Side-chain substitutions in a nanobody modelled against a HicB-like antitoxin

The starting design is a 115-residue nanobody (VHH) set against a HicB-like antitoxin domain protein from Photorhabdus. All structures are predicted, and every effect reported here comes from comparing modelled interfaces, not from measurement.

Target sequence: MLYPVAIDKDHSSFGVRVPDILGCFSGGDSFTDAIENVREEIEAHIELLIDDNESVPEATSVENHLADPEYIGAIWALVDVDITRFFPK

Starting nanobody sequence: QVQLQESGGGLVQAGGSLRLSCAVSGIIRRLTTAYWYRQAPGKQRELVAIISRMGFAFYADSAKGRFTISRDNTKNTVYLQMDNLKPEDTAVYYCNAIVGLEEYWGQGTQVTVSS

The predicted pose of the binder on its target:
């Protein structure tokens, strides 16, 4: 599943927000680290949701967020997460 | 079952410092992202800072350089260190935390900065 992520640079670090996953926030000291860290954070959130017998959030398109003032100036990326490996059956 | 309790607010003179705490009870394995928001009288609630599960922090422009968000995962507590306080920082400060897909809010703590 391809989740859109919004990346914001703040001086020497990168913050990463995931619009489709409430409370999923990550970051890093480089762009590459921020992307790798957000993938791990998405996977951790999905694992917790599945352990609690809750549904996995559906991914939306980047276009749904381009007009949102909260994301102005963000760099967008798509992060591919294989959610099937988290289901016990 | 999950509850958030803010503390550390109060009255302080401009230029002073306060440290807010948000204690999260009821669960320790699912606290992911935590937030500090504030709401001044007659204004909309606004974001102050975010801290990720891994400890990465992000700040609103009004907080950059003066405020520091941190967390202690062994105590399930989130902090906001506020330095060089200004009268414009006067507001009720709210802790917000996400556990799973559920959002939880504290009741808020008043911060009043006098000139």
């Amino acid at each position: 599943m391809l989740y859109p992520v919004a990346i914001d640079k703040d001086h020497s670090s990168f913050g990463v927000r995931v619009p489709d996953i409430l409370g999923c926030f990550s970051g890093g000291d480089s762009f590459t680290d921020a992307i790798e860290n957000v993938r791990e954070e998405i996977e951790a959130h999905i694992e917790l949701l599945i352990d609690d017998n809750e549904s996995v959030p559906e991914a939306t398109s980047v276009e749904n967020h381009l007009a949102d003032p909260e994301y102005i100036g963000a760099i967008w990326a798509l992060v591919d997460v294989d959610i099937t490996r988290f289901f016990p059956k | 079952q999950v509850q958030l309790q803010e503390s550390g607010g109060g009255l302080v003179q401009a230029g002073g410092s306060l440290r807010l705490s948000c204690a999260v009870s009821g669960i320790i394995r699912r606290l992911t992202t935590a937030y500090w928001y504030r709401q001044a009288p007659g204004k909309q609630r606004e974001l102050v800072a975010i801290i990720s599960r891994m400890g990465f922090a992000f700040y609103a422009d009004s907080a950059k350089g003066r405020f520091t968000i941190s967390r202690d995962n062994t105590k399930n507590t989130v902090y906001l260190q506020m330095d060089n306080l200004k009268p414009e920082d006067t507001a009720v400060y709210y802790c917000n935390a996400i556990v799973g897909l559920e959002e939880y809010w504290g009741q808020g703590t008043q911060v009043t900065v006098s000139s």

Residues are numbered sequentially along each chain, not by an antibody scheme. The nanobody sits across a target loop, strand and helix. In CDR1, Thr32 rests on the target's His45, and Thr33 hydrogen-bonds to the backbone of target Gly23. In CDR2, Ile50, Ser52, Phe56 and Phe58 gather around target Phe25, while Arg53 forms a salt bridge with target Glu41. In CDR3, Ile98 covers target Leu22 and Gly23, and Leu101 meets target Leu49. Framework Lys64 pairs with target Asp10. Each variant is built on and compared with the baseline, the best design up to that point.

1. Arg53→Lys + Leu101→Gly + Glu103→Ile sends computed binding sharply down. The variant cannot be placed reliably on the target, so its contacts are unknown. In the baseline, Arg53 pairs with target Glu41, Leu101 lies against target Leu49, and Glu103 in CDR3 grazes target Leu22. Glycine removes a hydrophobic side chain and may loosen CDR3, but the three effects cannot be separated.

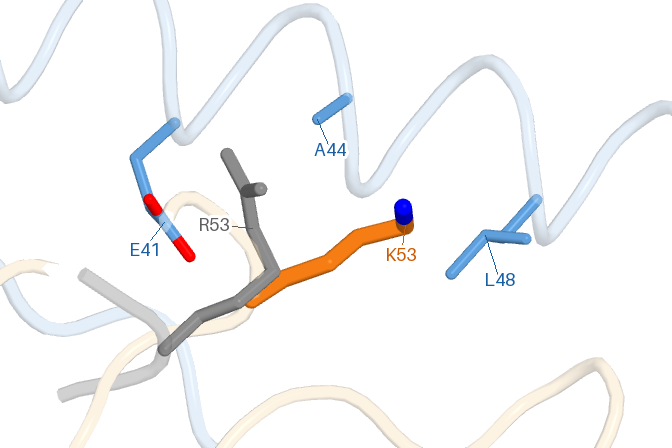
Arg53→Lys beside target Glu41, Ala44 and Leu48, with the old side chain gray, the new one orange and target residues blue. The close-ups each come from a single predicted structure, whose polar contacts are dashed; a bond that most other predictions lack is treated as absent in the text.

2. Phe58→Trp leaves computed binding about level. The larger CDR2 ring keeps contact with target Phe25 but gives up target Asp8. Elsewhere, binder Arg29 and Arg30 gain salt bridges to target Glu54 and Asp51, and binder Ser52 hydrogen-bonds to target Glu41 as Arg53 loses its bridge there. The rearrangement brings no net benefit, and Phe58 stays.

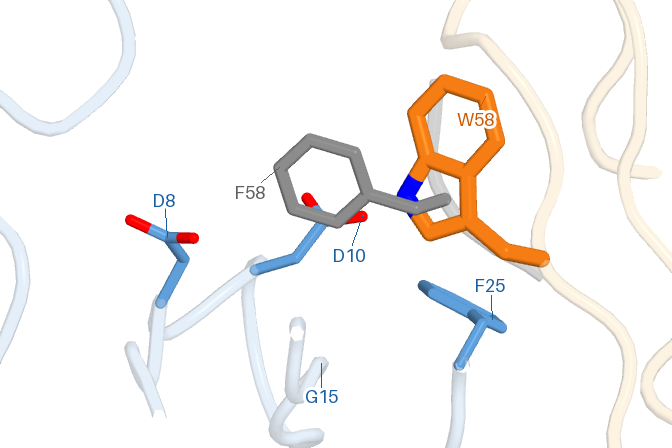
Phe58→Trp with target Asp8, Asp10, Gly15 and Phe25.

3. With Met54→Leu, computed binding goes up by a large margin. The CDR2 methionine only skims target Glu41, whereas leucine settles against Glu40, Glu41 and Ala44 on the target helix and hydrogen-bonds to Glu41 through its backbone. Binder Ser52 and the Arg53 backbone also bond to Glu41, replacing the Arg53 salt bridge. The branched side chain probably fits the small alanine and the carbon stems of the glutamates, helping to seat the loop. Leu54 enters the baseline.

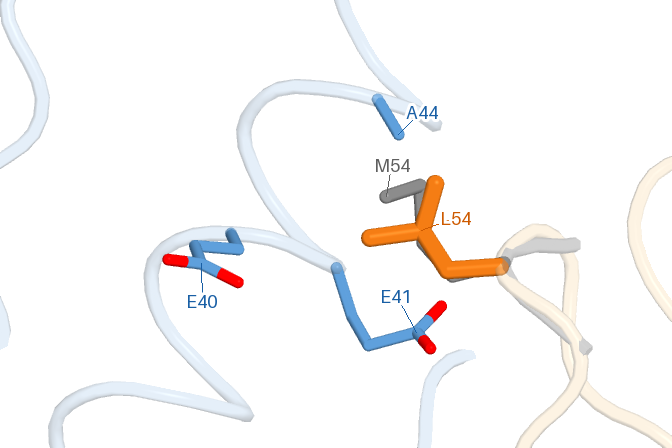
Met54→Leu with target Glu40, Glu41 and Ala44, the old binder overlaid on the new pose.

4. Leu101→His makes no appreciable difference to computed binding. Histidine keeps the CDR3 contact with target Leu49, reaches target Pro57 and hydrogen-bonds to target Ser55, including its backbone. These bonds may only repay the cost of taking polar groups out of water. The baseline retains leucine.

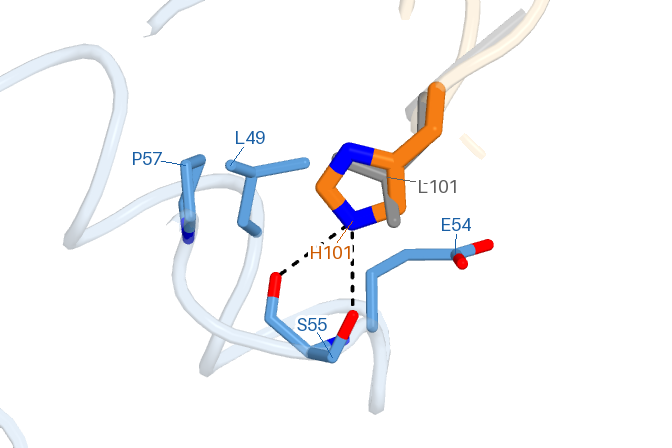
Leu101→His with target Leu49, Glu54, Ser55 and Pro57.

5. Computed binding holds steady with Phe56→Tyr. Both rings lie along the target strand at Phe25, Ser26 and Gly27, and the added hydroxyl finds no hydrogen-bond partner. A salt bridge appears between binder Arg30 and target Asp51 without evident benefit. The substitution is not adopted.

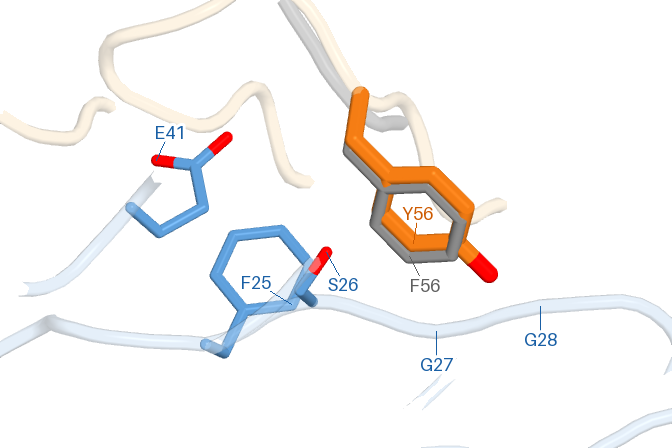
Phe56→Tyr with target Phe25, Ser26, Gly27, Gly28 and Glu41.

6. Arg29→Lys gives much the same computed binding as the baseline. Like arginine, the CDR1 lysine touches target Asp52 and forms a salt bridge with target Glu54. Either positive side chain appears to suit this acidic patch, and Arg29 remains.

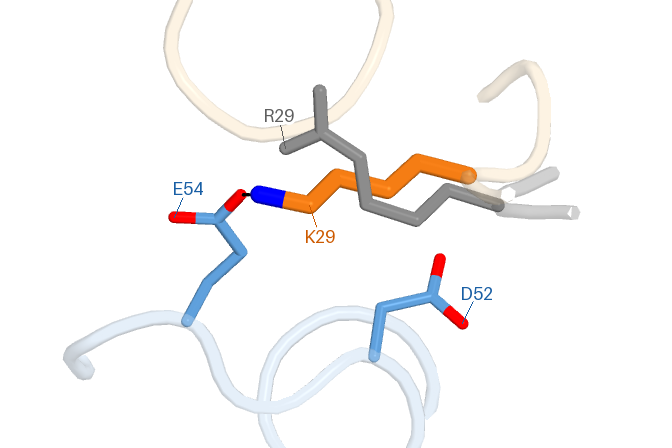
Arg29→Lys with target Asp52 and Glu54.

7. For Ile50→Val, computed binding is essentially unchanged. Valine is one carbon smaller but still reaches target Phe25 from CDR2, suggesting that the extra carbon contributes little. The baseline keeps Ile50.

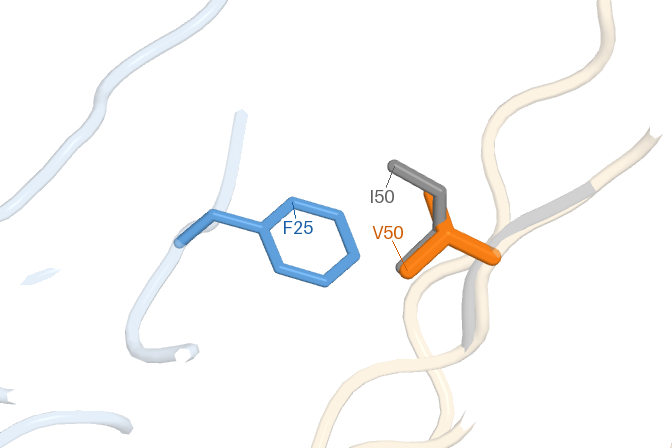
Ile50→Val with target Phe25.

8. Tyr35→Asn brings computed binding down. The tyrosine, at the end of CDR1, makes only glancing contact with target Gly23, and asparagine has no lasting contact with the target. So small a change in contacts does not explain the decline, although the ring might support neighbouring binder side chains. Tyr35 is kept.

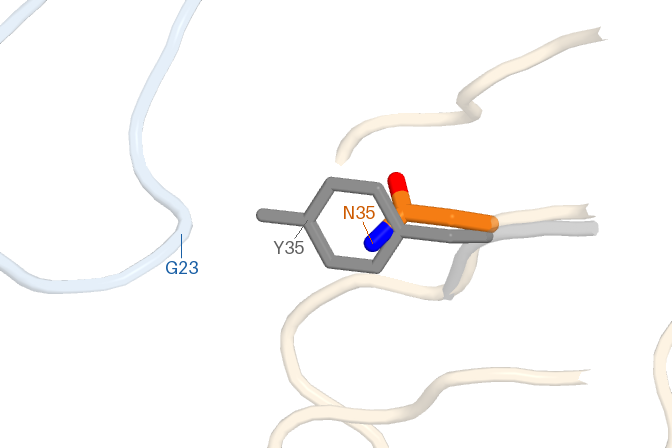
Tyr35→Asn with target Gly23.

9. Computed binding falls steeply with Thr33→Arg. The baseline threonine fits against target Gly23 and Phe25 and hydrogen-bonds to the Gly23 backbone. With arginine, no dependable arrangement of the complex emerges. A long, charged side chain probably cannot be accommodated this close to the target's main chain, and the variant is dropped.

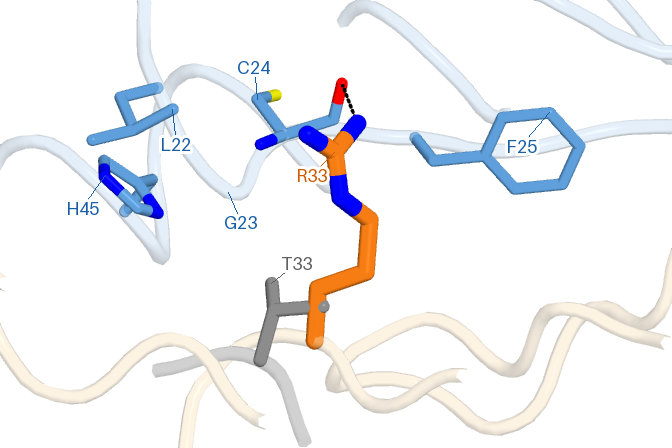
Thr33→Arg with target Leu22, Gly23, Cys24, Phe25 and His45.

10. Thr32→Arg raises computed binding. Threonine touches target His45 and Leu48; arginine keeps both, extends to target Leu49, and hydrogen-bonds to His45 and the backbone of target Leu22. Its carbon stem probably suits the leucines, while its polar tip links the target's helix and loop. Binder Arg53 also comes to rest on His45, and Arg29 leaves target Asp52. Arg32 is carried forward.

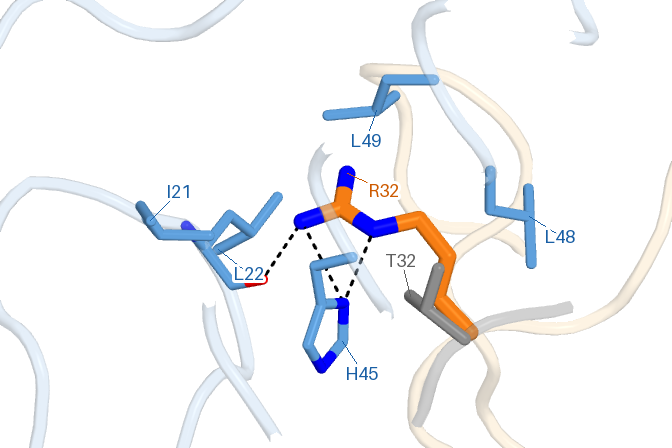
Thr32→Arg with target Ile21, Leu22, His45, Leu48 and Leu49.

11. Under Ile28→Arg + Arg32→Thr + Leu54→Arg, computed binding goes far down. The nanobody shifts on the target. Its position 28, in CDR1, makes no consistent contact with either side chain, and Thr32 retains only target His45. Arg54 forms a salt bridge with target Glu40 but loses leucine's fit against the helix, and the hydrogen bonds from binder residues 52 to 54 to target Glu41 disappear. Further salt bridges from binder Arg29 and Arg53 do not compensate. The loss cannot be assigned to one substitution, and none is kept.

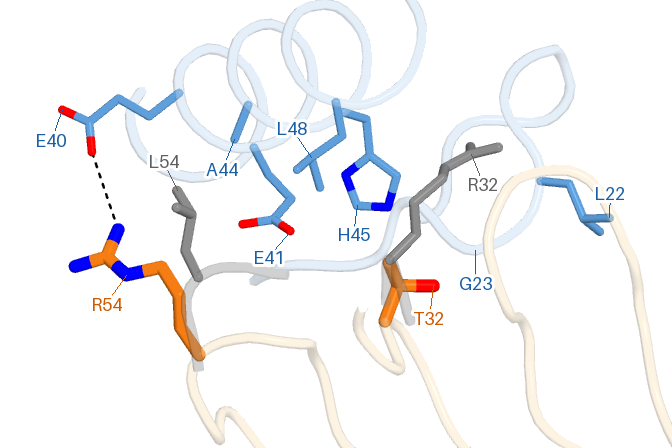
Arg32→Thr and Leu54→Arg with target Leu22, Gly23, Glu40, Glu41, Ala44, His45 and Leu48.

12. Arg53→Leu + Phe56→Tyr + Leu101→His moves computed binding up. Leu53 preserves the backbone hydrogen bond to target Glu41 and the contacts with target His45 and Leu48, and adds target Ala44, a largely nonpolar setting suited to leucine. Tyr56 covers the same strand residues as phenylalanine, and His101 again adds target Ser55 and Pro57. Those two substitutions are neutral individually on an earlier baseline, which points toward Leu53, but it is not tested alone and a joint effect is possible. All three join the baseline.

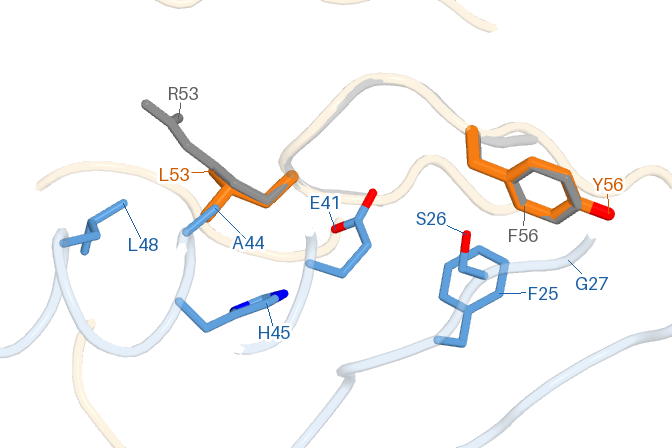
Phe56→Tyr and Arg53→Leu with target Phe25, Ser26, Gly27, Glu41, Ala44, His45 and Leu48.

13. Arg32→Thr + Tyr35→Pro + Tyr56→Trp lowers computed binding. Thr32 touches only target His45 and lacks arginine's hydrogen bonds, Pro35 loses the faint contact with target Gly23, and Trp56 covers the same strand segment as tyrosine. Binder Thr33, though unchanged, comes away from target Gly23 and Phe25. Proline may distort the nearby backbone, but the loss of Arg32 is also a plausible cause. The baseline stands.

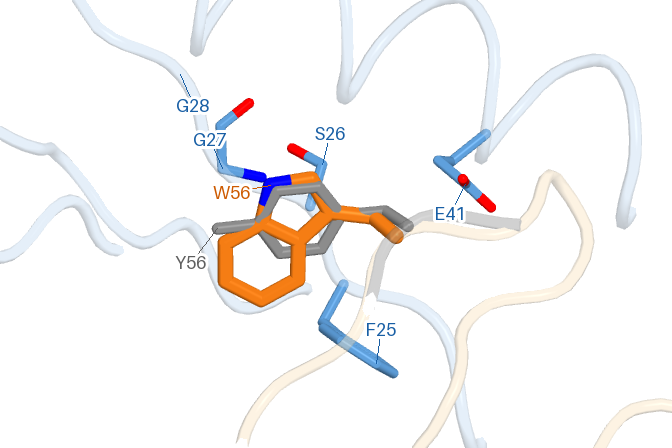
Tyr56→Trp with target Phe25, Ser26, Gly27, Gly28 and Glu41.

14. A large drop in computed binding follows Ile28→Asn + Ser52→Tyr + Leu54→Met. Asn28 loses a marginal contact with target Asp52. Binder Tyr52 lies on target Phe25 and Ser26 but forfeits serine's hydrogen bond to target Glu41, while binder Ile50 and Tyr56 lose contact with Phe25, which suggests crowding. Met54 keeps the backbone bond to Glu41 but no longer meets target Glu40. Given the earlier gain from leucine, this reversal may contribute too. The variant is set aside.

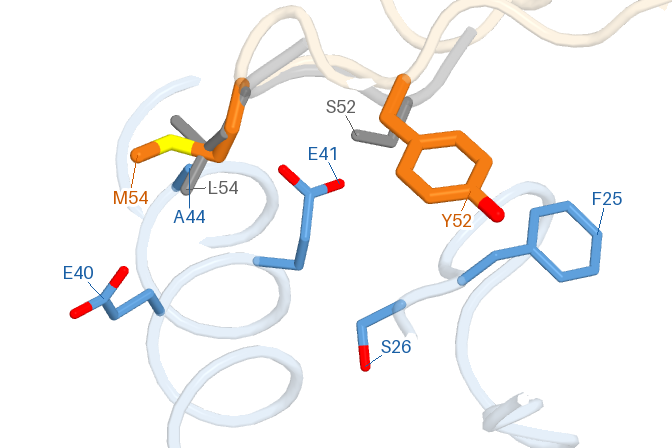
Leu54→Met and Ser52→Tyr with target Phe25, Ser26, Glu40, Glu41 and Ala44.

15. Tyr56→Phe has no clear effect on computed binding. Contacts with target Phe25, Ser26 and Gly27 persist, so the hydroxyl again appears dispensable and is unlikely to account for the gain in variant 12. Tyr56 stays in the baseline.

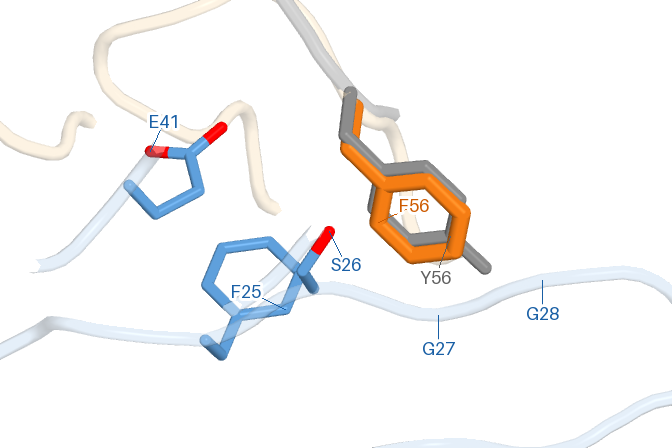
Tyr56→Phe with target Phe25, Ser26, Gly27, Gly28 and Glu41.

16. With Arg32→Ile, computed binding goes down. Isoleucine still touches target His45 and Leu48, but it falls short of target Leu49 and cannot reproduce the hydrogen bonds to His45 and the Leu22 backbone. Binder Leu53 also loses its backbone bond to target Glu41. The comparison suggests that this position benefits from both length and a polar tip, and Arg32 is retained.

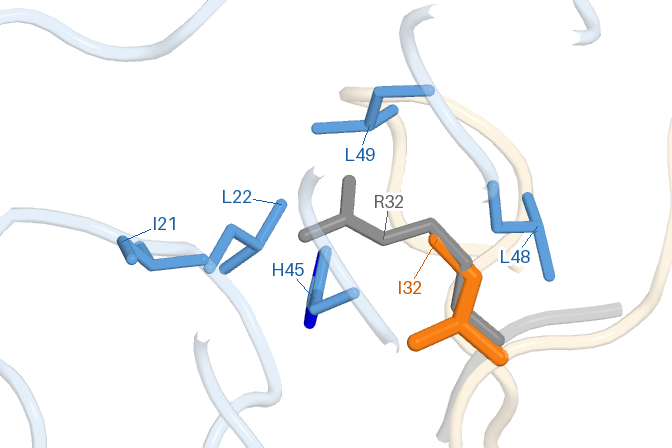
Arg32→Ile with target Ile21, Leu22, His45, Leu48 and Leu49.

17. Thr33→Phe reduces computed binding. The ring maintains contact with target Gly23 and Phe25, but the hydrogen bond to the Gly23 backbone is gone. Taken with the arginine variant, this suggests a preference for a small side chain that can bond to the target's main chain. Threonine remains.

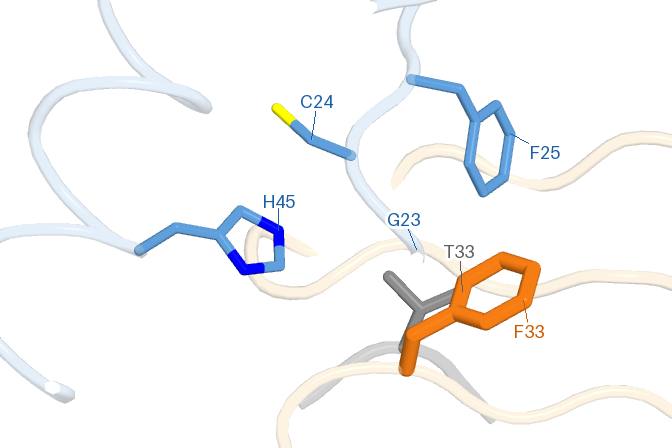
Thr33→Phe with target Gly23, Cys24, Phe25 and His45.

18. Computed binding declines with Leu31→Ile + Arg32→Asn + Tyr56→Val. Binder position 31 only brushes target Leu48 with either side chain. Asn32 touches Leu48 alone, apparently too short for arginine's hydrogen bonds, and Val56 has only slight contact with the strand that the ring covers. Binder Arg30 loses its salt bridge to target Asp52, and Leu53 its backbone bond to target Glu41. The changes at 32 and 56 are both plausible causes, and the variant is not adopted.

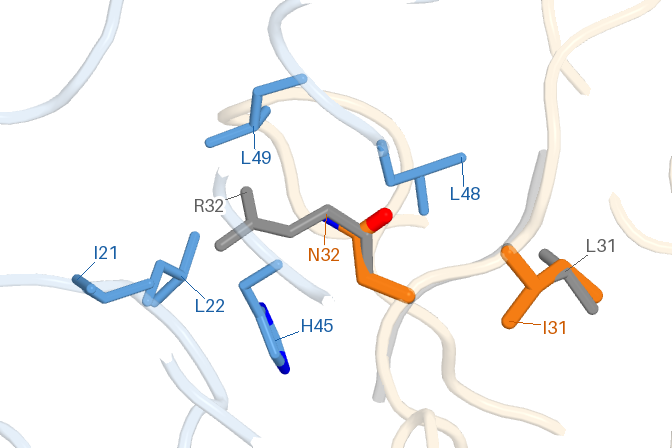
Arg32→Asn and Leu31→Ile with target Ile21, Leu22, His45, Leu48 and Leu49.

The best design overall is variant 12, which differs from the start by Thr32→Arg + Arg53→Leu + Met54→Leu + Phe56→Tyr + Leu101→His. Its computed binding is far above that of the starting design and its interface is predicted with confidence, although real binding remains untested.

Final nanobody sequence: QVQLQESGGGLVQAGGSLRLSCAVSGIIRRLRTAYWYRQAPGKQRELVAIISLLGYAFYADSAKGRFTISRDNTKNTVYLQMDNLKPEDTAVYYCNAIVGHEEYWGQGTQVTVSS

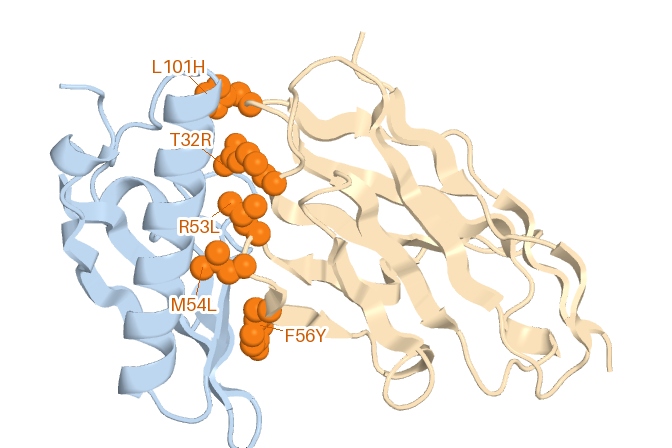
The whole final complex, with the target pale blue, the binder pale orange and side chains that differ from the start as orange spheres.

Against this target, the predictions favor a close fit to the helix from Glu40 to Leu49 and to the loop and strand around Gly23 and Phe25. The clearest support is for leucine at binder position 54, against the helix, and arginine at 32, reaching from the target's leucines to its His45 and Leu22 backbone. Position 33 favors threonine, small and able to bond to target Gly23. With less direct evidence, the predictions also favor serine at 52 for target Glu41, leucine at 53 and an aromatic ring at 56.

Other binder positions are more permissive: Arg or Lys at 29, facing the target's acidic patch, Ile or Val at 50, Phe or Trp at 58, and Leu or His at 101. The predictions argue against bulky residues at 33 and probably 52, shorter residues at 32, and removal of the Tyr35 ring. Although the site is acidic, extra salt bridges do not reliably raise computed binding, and the modelled gains accompany closer packing and well-placed hydrogen bonds.